Researcher: Our site on UPF0102 protein OP10G_1711, from Fimbriimonadaceae, mixes greasy and charged side chains, so a nanobody must cover the former without stranding the latter away from water.

The target sequence is: MPNLRSVGRLAEDRAADFLIQEGFTIVTRRYKARHGELDLIALEGDLLVFVEVKERRKAGYVPEESIGDAKRRSLFLAGQQYLADVEEPEREVRFDLITIDADGLRHYRDILSE

The starting nanobody is: QVQLVETGGGLVQPGGSLRLSCTASGFTSRIPYMTWYRQAPGKQRELVAVIASESGRTNYTDSVRGRFTISRDNTKNMVYLQMNSLKPEDTAVYYCNVNRGRSWGQGTQVTVSS

Predicted starting complex, target first:
């Protein structure tokens, strides 16, 4: 069986390259928090963006099906921990999702705005 | 405990150049990125430039792109901002920071005036 870590790293690299091409600056990868992990942390201008990367074999994946309530909470808590670590707990942030499947890469902005 | 010391500011005429330096000390681990910010009187501190520590990739706010260059010397834990074609609008106190931490230095004043 292929090494799942190797496949996940390839998808993360592809997502990072896409973000760089879109004008983001990647500043941290695989930030480990007490209650979760942030895959990519990037700057879009002065806006700090936490990016979740999901790779799927099936095409047609939709963001609401990939990010359940438990995962949304885990991402929010990990983001709060990162902001505390850099001493900016009130900093405005955005959470984005990048999906990669047989049809390609899709970037969904502001997936935790509710 | 991280300490930040900015130097190199001064009074210059429009079109002139300055090179700012920042010495960061008191850290015990890698710093994912370093930044320059500026704050004009009565305005909020704004991001000017960022450099990702490991990759060396840079990004700039639009108003300075093509005129300012951020760089770093990993062997000396220093970050620089080369400022060319200076305009009166660049007048501000310039600050460096590491991953936008809570600690700020005193900054260095840049004044562009005829």
């Amino acid at each position: 069986m292929p090494n799942l870590r190797s496949v996940g790293r390839l998808a993360e690299d592809r997502a990072a390259d896409f973000l760089i091409q879109e004008g983001f600056t990647i500043v941290t990868r695989r930030y480990k928090a007490r209650h979760g992990e942030l895959d990519l942390i990037a700057l879009e201008g002065d806006l700090l963006v936490f990016v979740e990367v999901k790779e799927r074999r099936k095409a047609g994946y939709v963001p609401e099906e990939s990010i359940g309530d438990a995962k949304r909470r885990s991402l929010f808590l990990a983001g709060q921990q990162y902001l505390a670590d850099v001493e900016e707990p009130e900093r405005e942030v955005r959470f984005d999702l990048i999906t990669i499947d047989a049809d390609g890469l899709r970037h969904y902005r502001d997936i935790l705005s509710e | 405990q991280v300490q930040l010391v900015e130097t190199g500011g001064g009074l210059v005429q429009p079109g002139g150049s300055l090179r700012l330096s920042c010495t960061a000390s008191g850290f015990t681990s890698r710093i994912p990125y370093m930044t320059w910010y500026r704050q004009a009187p009565g305005k909020q501190r704004e991001l000017v430039a960022v450099i990702a520590s490991e990759s060396g990739r840079t990004n700039y706010t639009d108003s300075v792109r093509g005129r300012f260059t951020i760089s770093r010397d990993n062997t000396k834990n220093m970050v620089y901002l080369q400022m060319n074609s200076l305009k009166p609008e660049d007048t501000a106190v310039y600050y460096c920071n590491v991953n936008r931490g809570r600690s700020w230095g005193q900054g260095t004043q840049v004044t562009v005036s005829s």

Modeller: Every structure and outcome here is computed, not measured. Numbering runs sequentially along each chain, without an antibody scheme.

Researcher: Does P32L, in CDR1, compromise binding relative to the start?

Modeller: Yes, predicted binding weakens. Neither proline nor leucine gives a reliable placement on the target, so contacts cannot explain why.

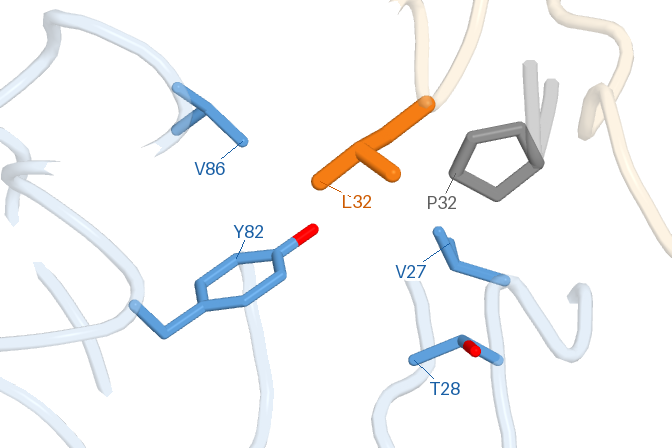
P32L near target Val27, Thr28, Tyr82 and Val86, with the old side chain gray, the new one orange and target residues blue. Only one of the repeated predictions is pictured each time, with dashes for its possible hydrogen bonds; the discussion ignores those that don't recur across predictions.

Researcher: Does the V50L variant, in CDR2, improve binding?

Modeller: No, it is a predicted regression. With either side chain the docking is uncertain, leaving the cause open.

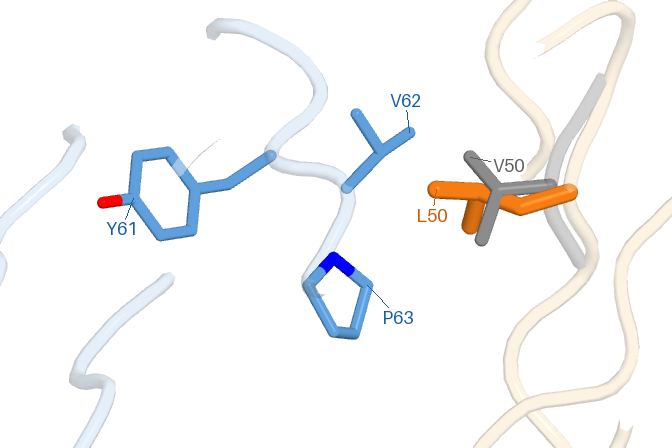
V50L near target Tyr61, Val62 and Pro63, with the old binder overlaid on the new pose.

Researcher: Say what P32F with G101N, in CDR3, does to the interaction.

Modeller: It tightens greatly in the prediction, and this becomes the running best. A definite pose emerges, with binder Phe32 against target Thr28, Tyr31, Tyr82 and Val86, while Asn101 grazes target Glu87 and Glu88. A ring suits that largely hydrophobic patch, but the two substitutions' effects cannot be separated.

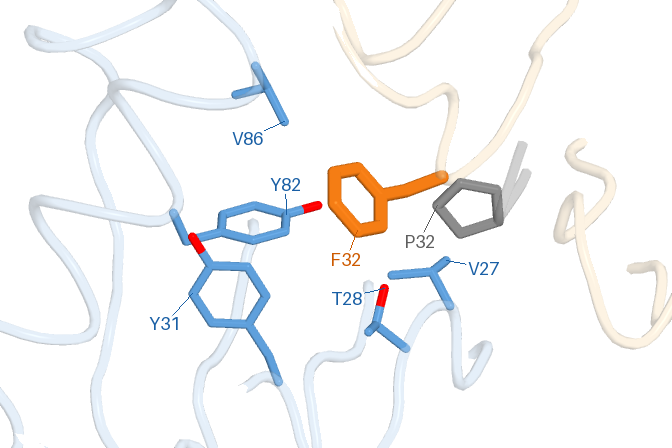
P32F with target Val27, Thr28, Tyr31, Tyr82 and Val86.

Researcher: Which direction does affinity move with Y33W, in CDR1?

Modeller: Predicted affinity falls sharply. Binder Tyr33 rests on target Val27 and Leu43 and hydrogen-bonds to Arg91. Tryptophan extends the packing to Leu48 and Arg91 but loses that bond, suggesting that extra bulk cannot replace a well-placed hydroxyl.

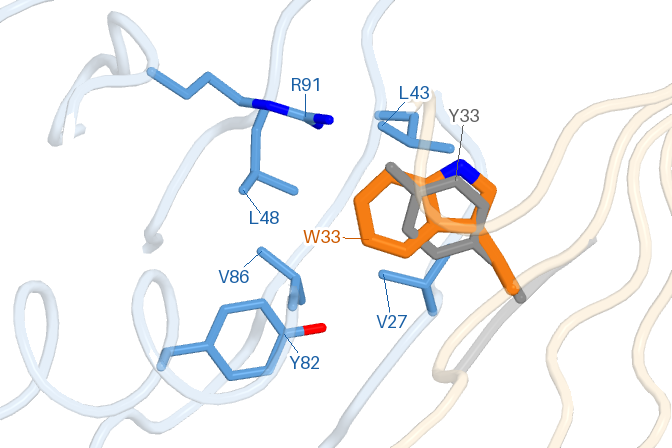
Y33W with target Val27, Leu43, Leu48 and Arg91.

Researcher: Does N99F, in CDR3, render the binder less effective?

Modeller: Yes, it is expected to bind far less well. Binder Asn99 sits against target Val86, whereas the phenylalanine variant finds no dependable pose. The ring may not fit.

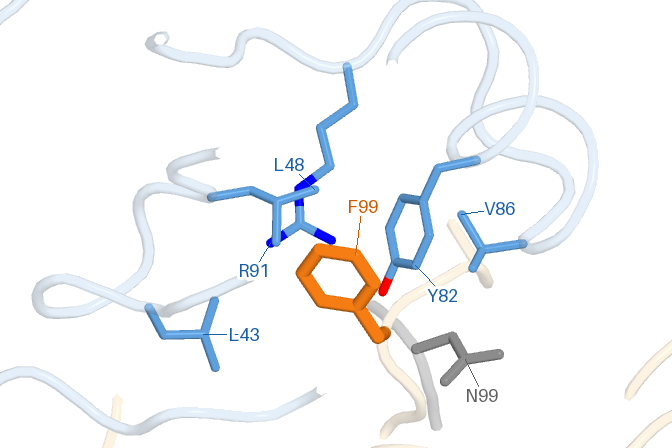
N99F overlaid on the earlier pose, near target Val86 and Arg91.

Researcher: Would F32L with Y33W bind any differently from the running best?

Modeller: Yes, much more weakly in the model. The pose that held both aromatic residues against the target becomes uncertain. Y33W is damaging alone, so leucine's share is unknown.

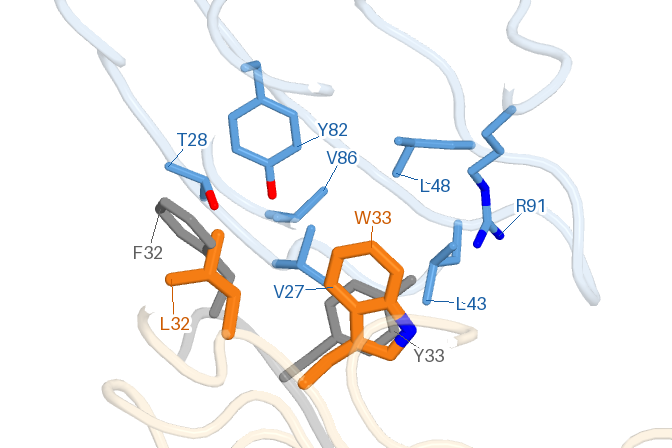
F32L and Y33W near target Val27, Thr28, Leu43 and Tyr82.

Researcher: Does F32Y with N99G compromise binding?

Modeller: Yes, severely, by prediction. Binder Tyr32 keeps phenylalanine's partners, but Gly99 gives up target Val86 and only brushes Glu88, and binder Arg102 loses its backbone hydrogen bond to Glu88. That points toward glycine, perhaps through a floppier CDR3, without isolating it.

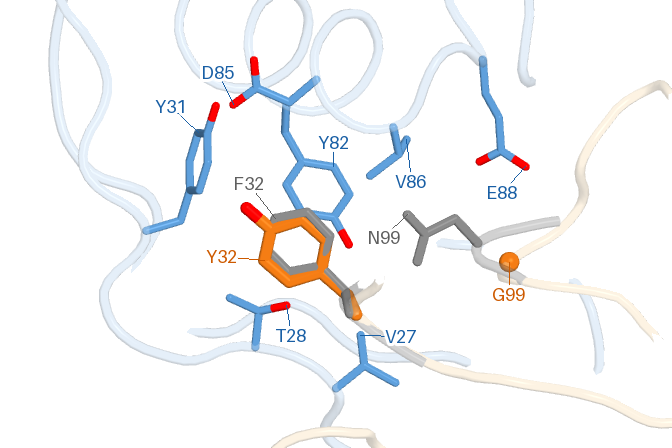
F32Y and N99G with target Tyr31, Tyr82, Val86 and Glu88.

Researcher: Is Y33W with R102Q, in CDR3, an improvement?

Modeller: No, a large computed regression. Without a settled pose, neither the bond from binder Tyr33 to target Arg91 nor that from Arg102 to target Glu88 has a clear replacement. Tryptophan's presence prevents judging glutamine.

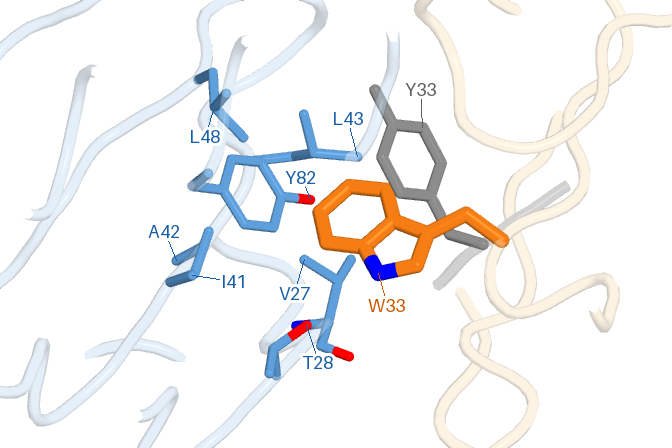
Y33W overlaid on the earlier pose, near target Val27, Leu43 and Leu48.

Researcher: Say what R100Y, in CDR3, does to the interaction.

Modeller: The modelled interaction loosens greatly. Binder Arg100 forms a salt bridge with target Asp46 and lies against Arg91 despite their like charges. Tyrosine leaves the docking unresolved, suggesting the bridge outweighs that repulsion.

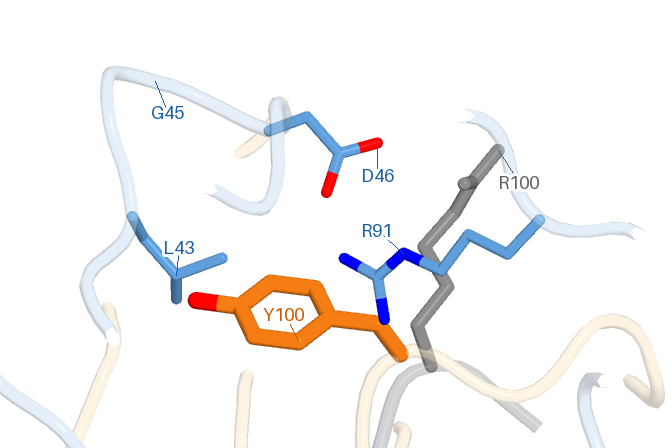
R100Y overlaid on the earlier pose, near target Asp46 and Arg91.

Researcher: Which way does affinity move with R102S?

Modeller: Upward in the prediction, and the running best now carries Ser102. It keeps arginine's backbone hydrogen bond to target Glu88 and adds one through its side chain. A short hydroxyl group probably meets that carboxylate with less loss of freedom than a long, flexible chain.

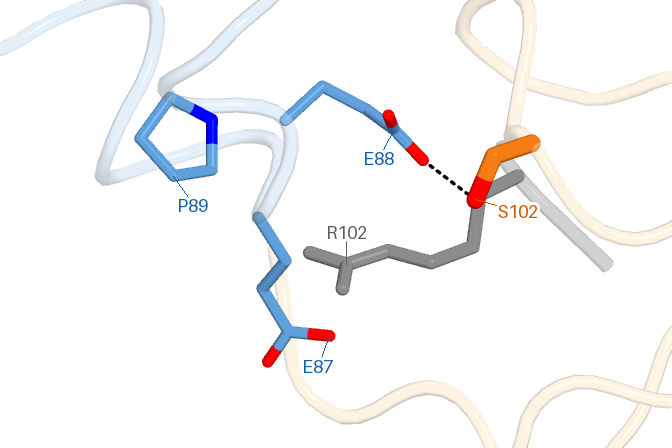
R102S with target Glu87, Glu88 and Pro89.

Researcher: Does M34E, in CDR1, make the binder less effective?

Modeller: No, it is predicted to bind better, and Glu34 joins the running best. Neither side chain contacts the target consistently, yet binder Phe32 gains packing on target Val27, and Asn101 a hydrogen bond to target Glu88. The effect seems indirect, perhaps a shift in the loops.

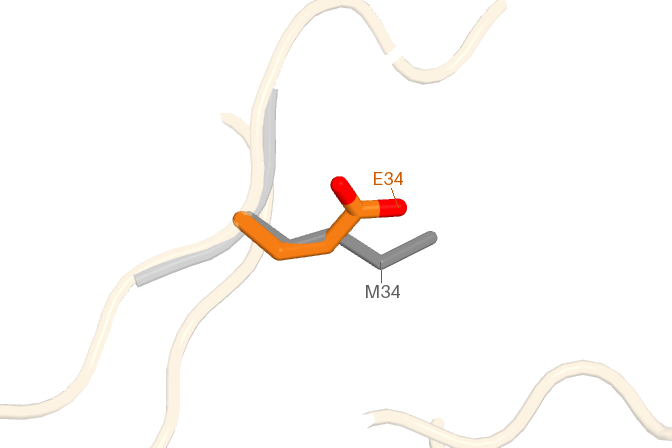
M34E, with no target residue close enough to draw.

Researcher: Would Y33W with S102K bind any differently?

Modeller: Yes, far more weakly, as modelled. Binder Trp33 spreads onto target Leu48 and Tyr82 but again lacks the Arg91 hydrogen bond. Lys102 hardly reaches target Glu88, losing serine's bonds, and the contacts gained with M34E vanish. Either substitution could contribute.

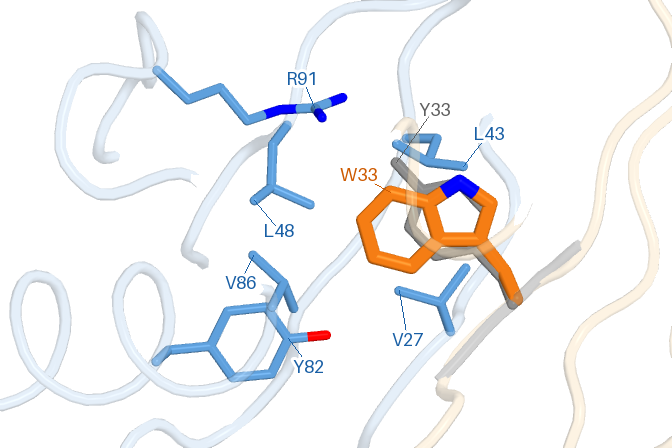
Y33W with target Val27, Leu43, Leu48, Tyr82 and Arg91.

Researcher: Does E54L, in CDR2, compromise binding?

Modeller: Yes, predicted binding drops steeply. Binder Glu54 hydrogen-bonds to target Thr28. Leucine cannot, which may be why the variant has no convincing pose.

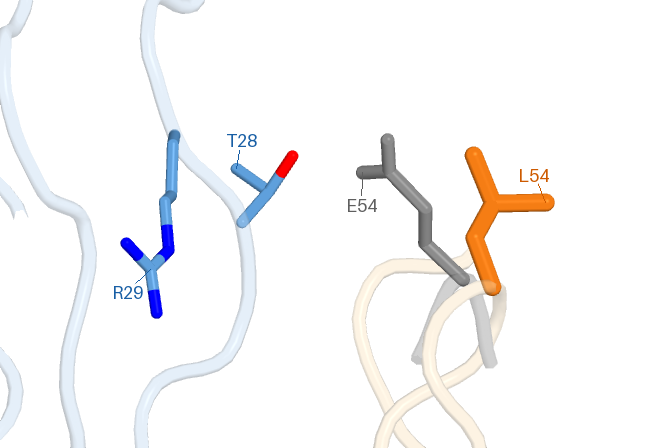
E54L overlaid on the earlier pose, near target Thr28 and Arg29.

Researcher: Does N59H, also in CDR2, improve binding?

Modeller: No, the prediction is much worse. Binder Asn59 hydrogen-bonds to target Thr25 and the backbone of Gly23. Histidine still leans on Thr25 but makes neither bond, so its ring presumably cannot match the amide's geometry.

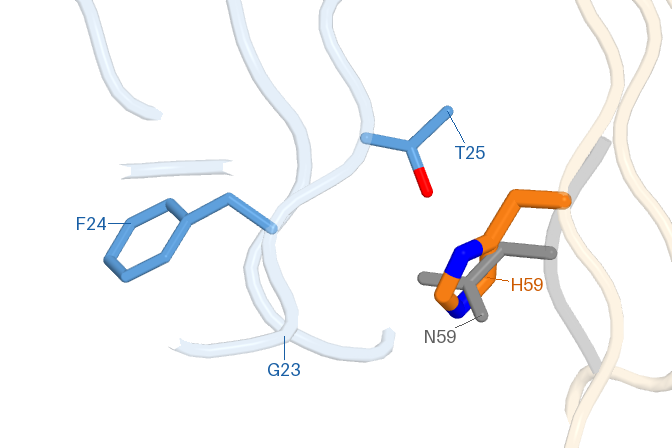
N59H with target Gly23, Phe24 and Thr25.

Researcher: Say what N99L does to the interaction.

Modeller: It is computed to loosen greatly. In the running best, binder Asn99 touches target Val86 and makes a backbone hydrogen bond to Arg91. Leucine is similar in size, yet no clear pose survives, hinting that polarity or shape matters too.

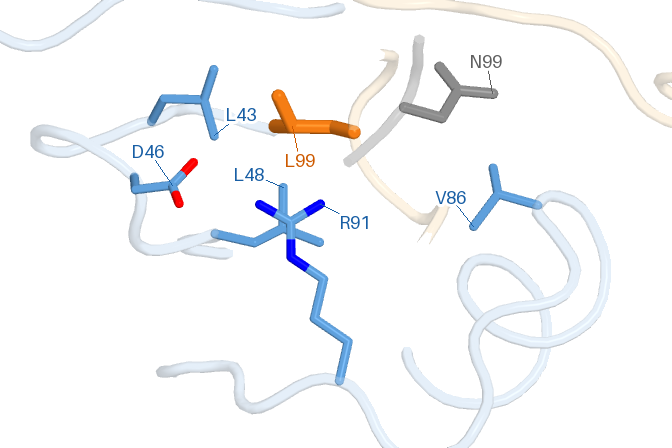
N99L overlaid on the earlier pose, near target Val86 and Arg91.

Researcher: Which direction does affinity move with R57G, in CDR2?

Modeller: Predicted affinity stays about level, so the running best keeps Arg57. That residue lies against target Ile20 but near the positive Arg29. Glycine makes no lasting contact, and lost packing may offset relieved repulsion.

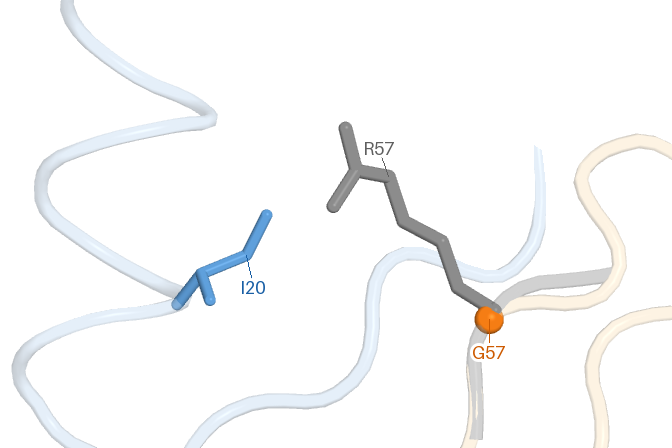
R57G near target Ile20.

Researcher: Does N99D render the binder less effective?

Modeller: Yes, far less, the model predicts. The pose supporting Asn99's contacts with target Val86 and Arg91 no longer holds up. Aspartate has nearly the same shape but is charged and lacks the amide's hydrogen donor. With phenylalanine and leucine also faring badly, this position seems to need a compact, neutral, polar group.

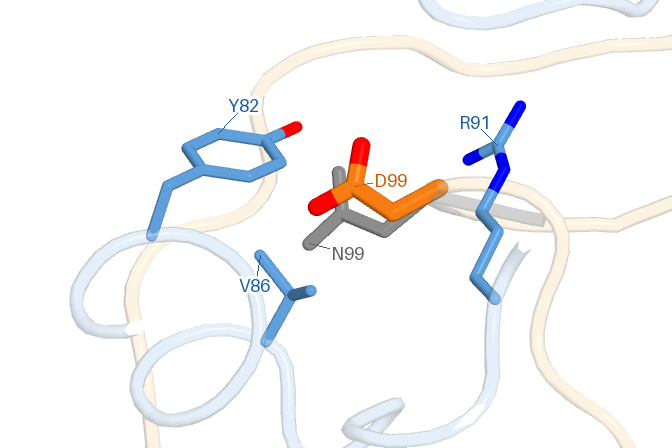
N99D overlaid on the earlier pose, near target Tyr82, Val86 and Arg91.

Researcher: Would S29A, in CDR1, with S102R bind any differently?

Modeller: Yes, more weakly by prediction. Binder Ala29 loses serine's hydrogen bond to the backbone of target Asp85. Arg102 keeps the backbone bond to target Glu88 and trades serine's side-chain bond for a salt bridge, while the contacts gained with M34E disappear. Blame cannot be divided, but a new salt bridge does not guarantee a gain.

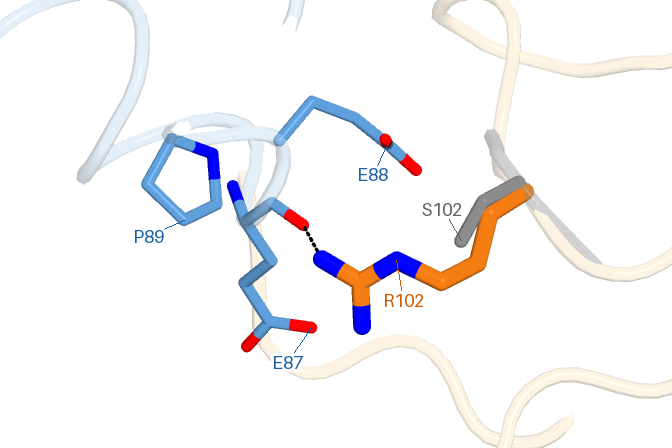
S102R with target Glu87, Glu88 and Pro89.

Researcher: Does F32Y alone compromise binding?

Modeller: No, predicted binding roughly matches, and Phe32 stays. Tyrosine covers target Thr28, Tyr31, Tyr82 and Val86, though packing on Val27 and binder Asn101's bond to target Glu88 lapse. This tolerance further implicates glycine in the F32Y and N99G variant, although the background differs.

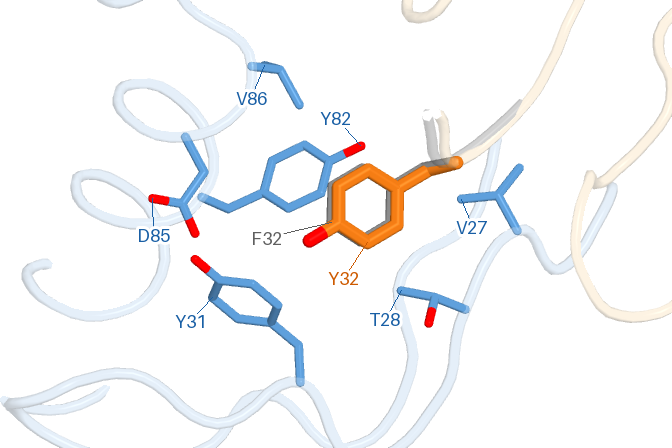
F32Y with target Val27, Thr28, Tyr31, Tyr82 and Val86.

Researcher: Which design comes out best overall?

Modeller: The one carrying P32F, M34E, G101N and R102S, which has a confidently modelled interface and far better predicted binding than the start.

Its sequence is: QVQLVETGGGLVQPGGSLRLSCTASGFTSRIFYETWYRQAPGKQRELVAVIASESGRTNYTDSVRGRFTISRDNTKNMVYLQMNSLKPEDTAVYYCNVNRNSSWGQGTQVTVSS

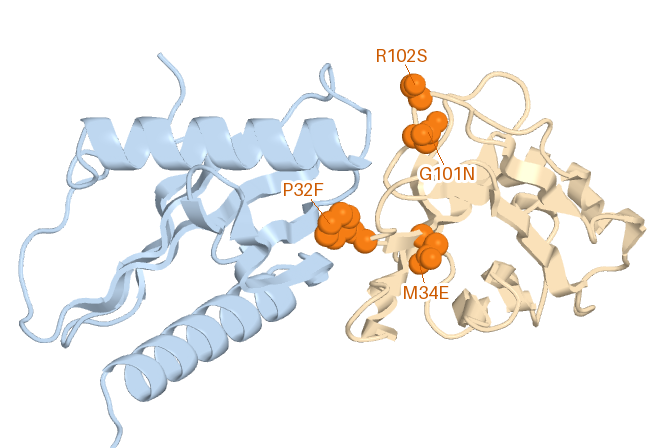
The final complex, target pale blue and binder pale orange, with side chains that differ from the start as orange spheres.

Researcher: What does this target want from a binder?

Modeller: The predictions favor an aromatic core ringed by precise polar contacts. In CDR1, that means phenylalanine or tyrosine at 32 over target Tyr31, Tyr82 and Val86, and Tyr33 covering target Val27 and Leu43 while bonding to Arg91. Glu34 appears to help indirectly.

In CDR2, they favor Glu54 for target Thr28 and Asn59 for target Gly23 and Thr25, while Arg57 is dispensable. In CDR3, they favor Asn99 beside target Val86, positive Arg100 facing target Asp46, and small polar side chains at target Glu88, namely Ser102 and, though never changed alone, Asn101.

They disfavor tryptophan at 33, hydrophobic or acidic replacements at 99, and trading the hydrogen bonds or salt bridge at 54, 59 and 100 for side chains that cannot reproduce them.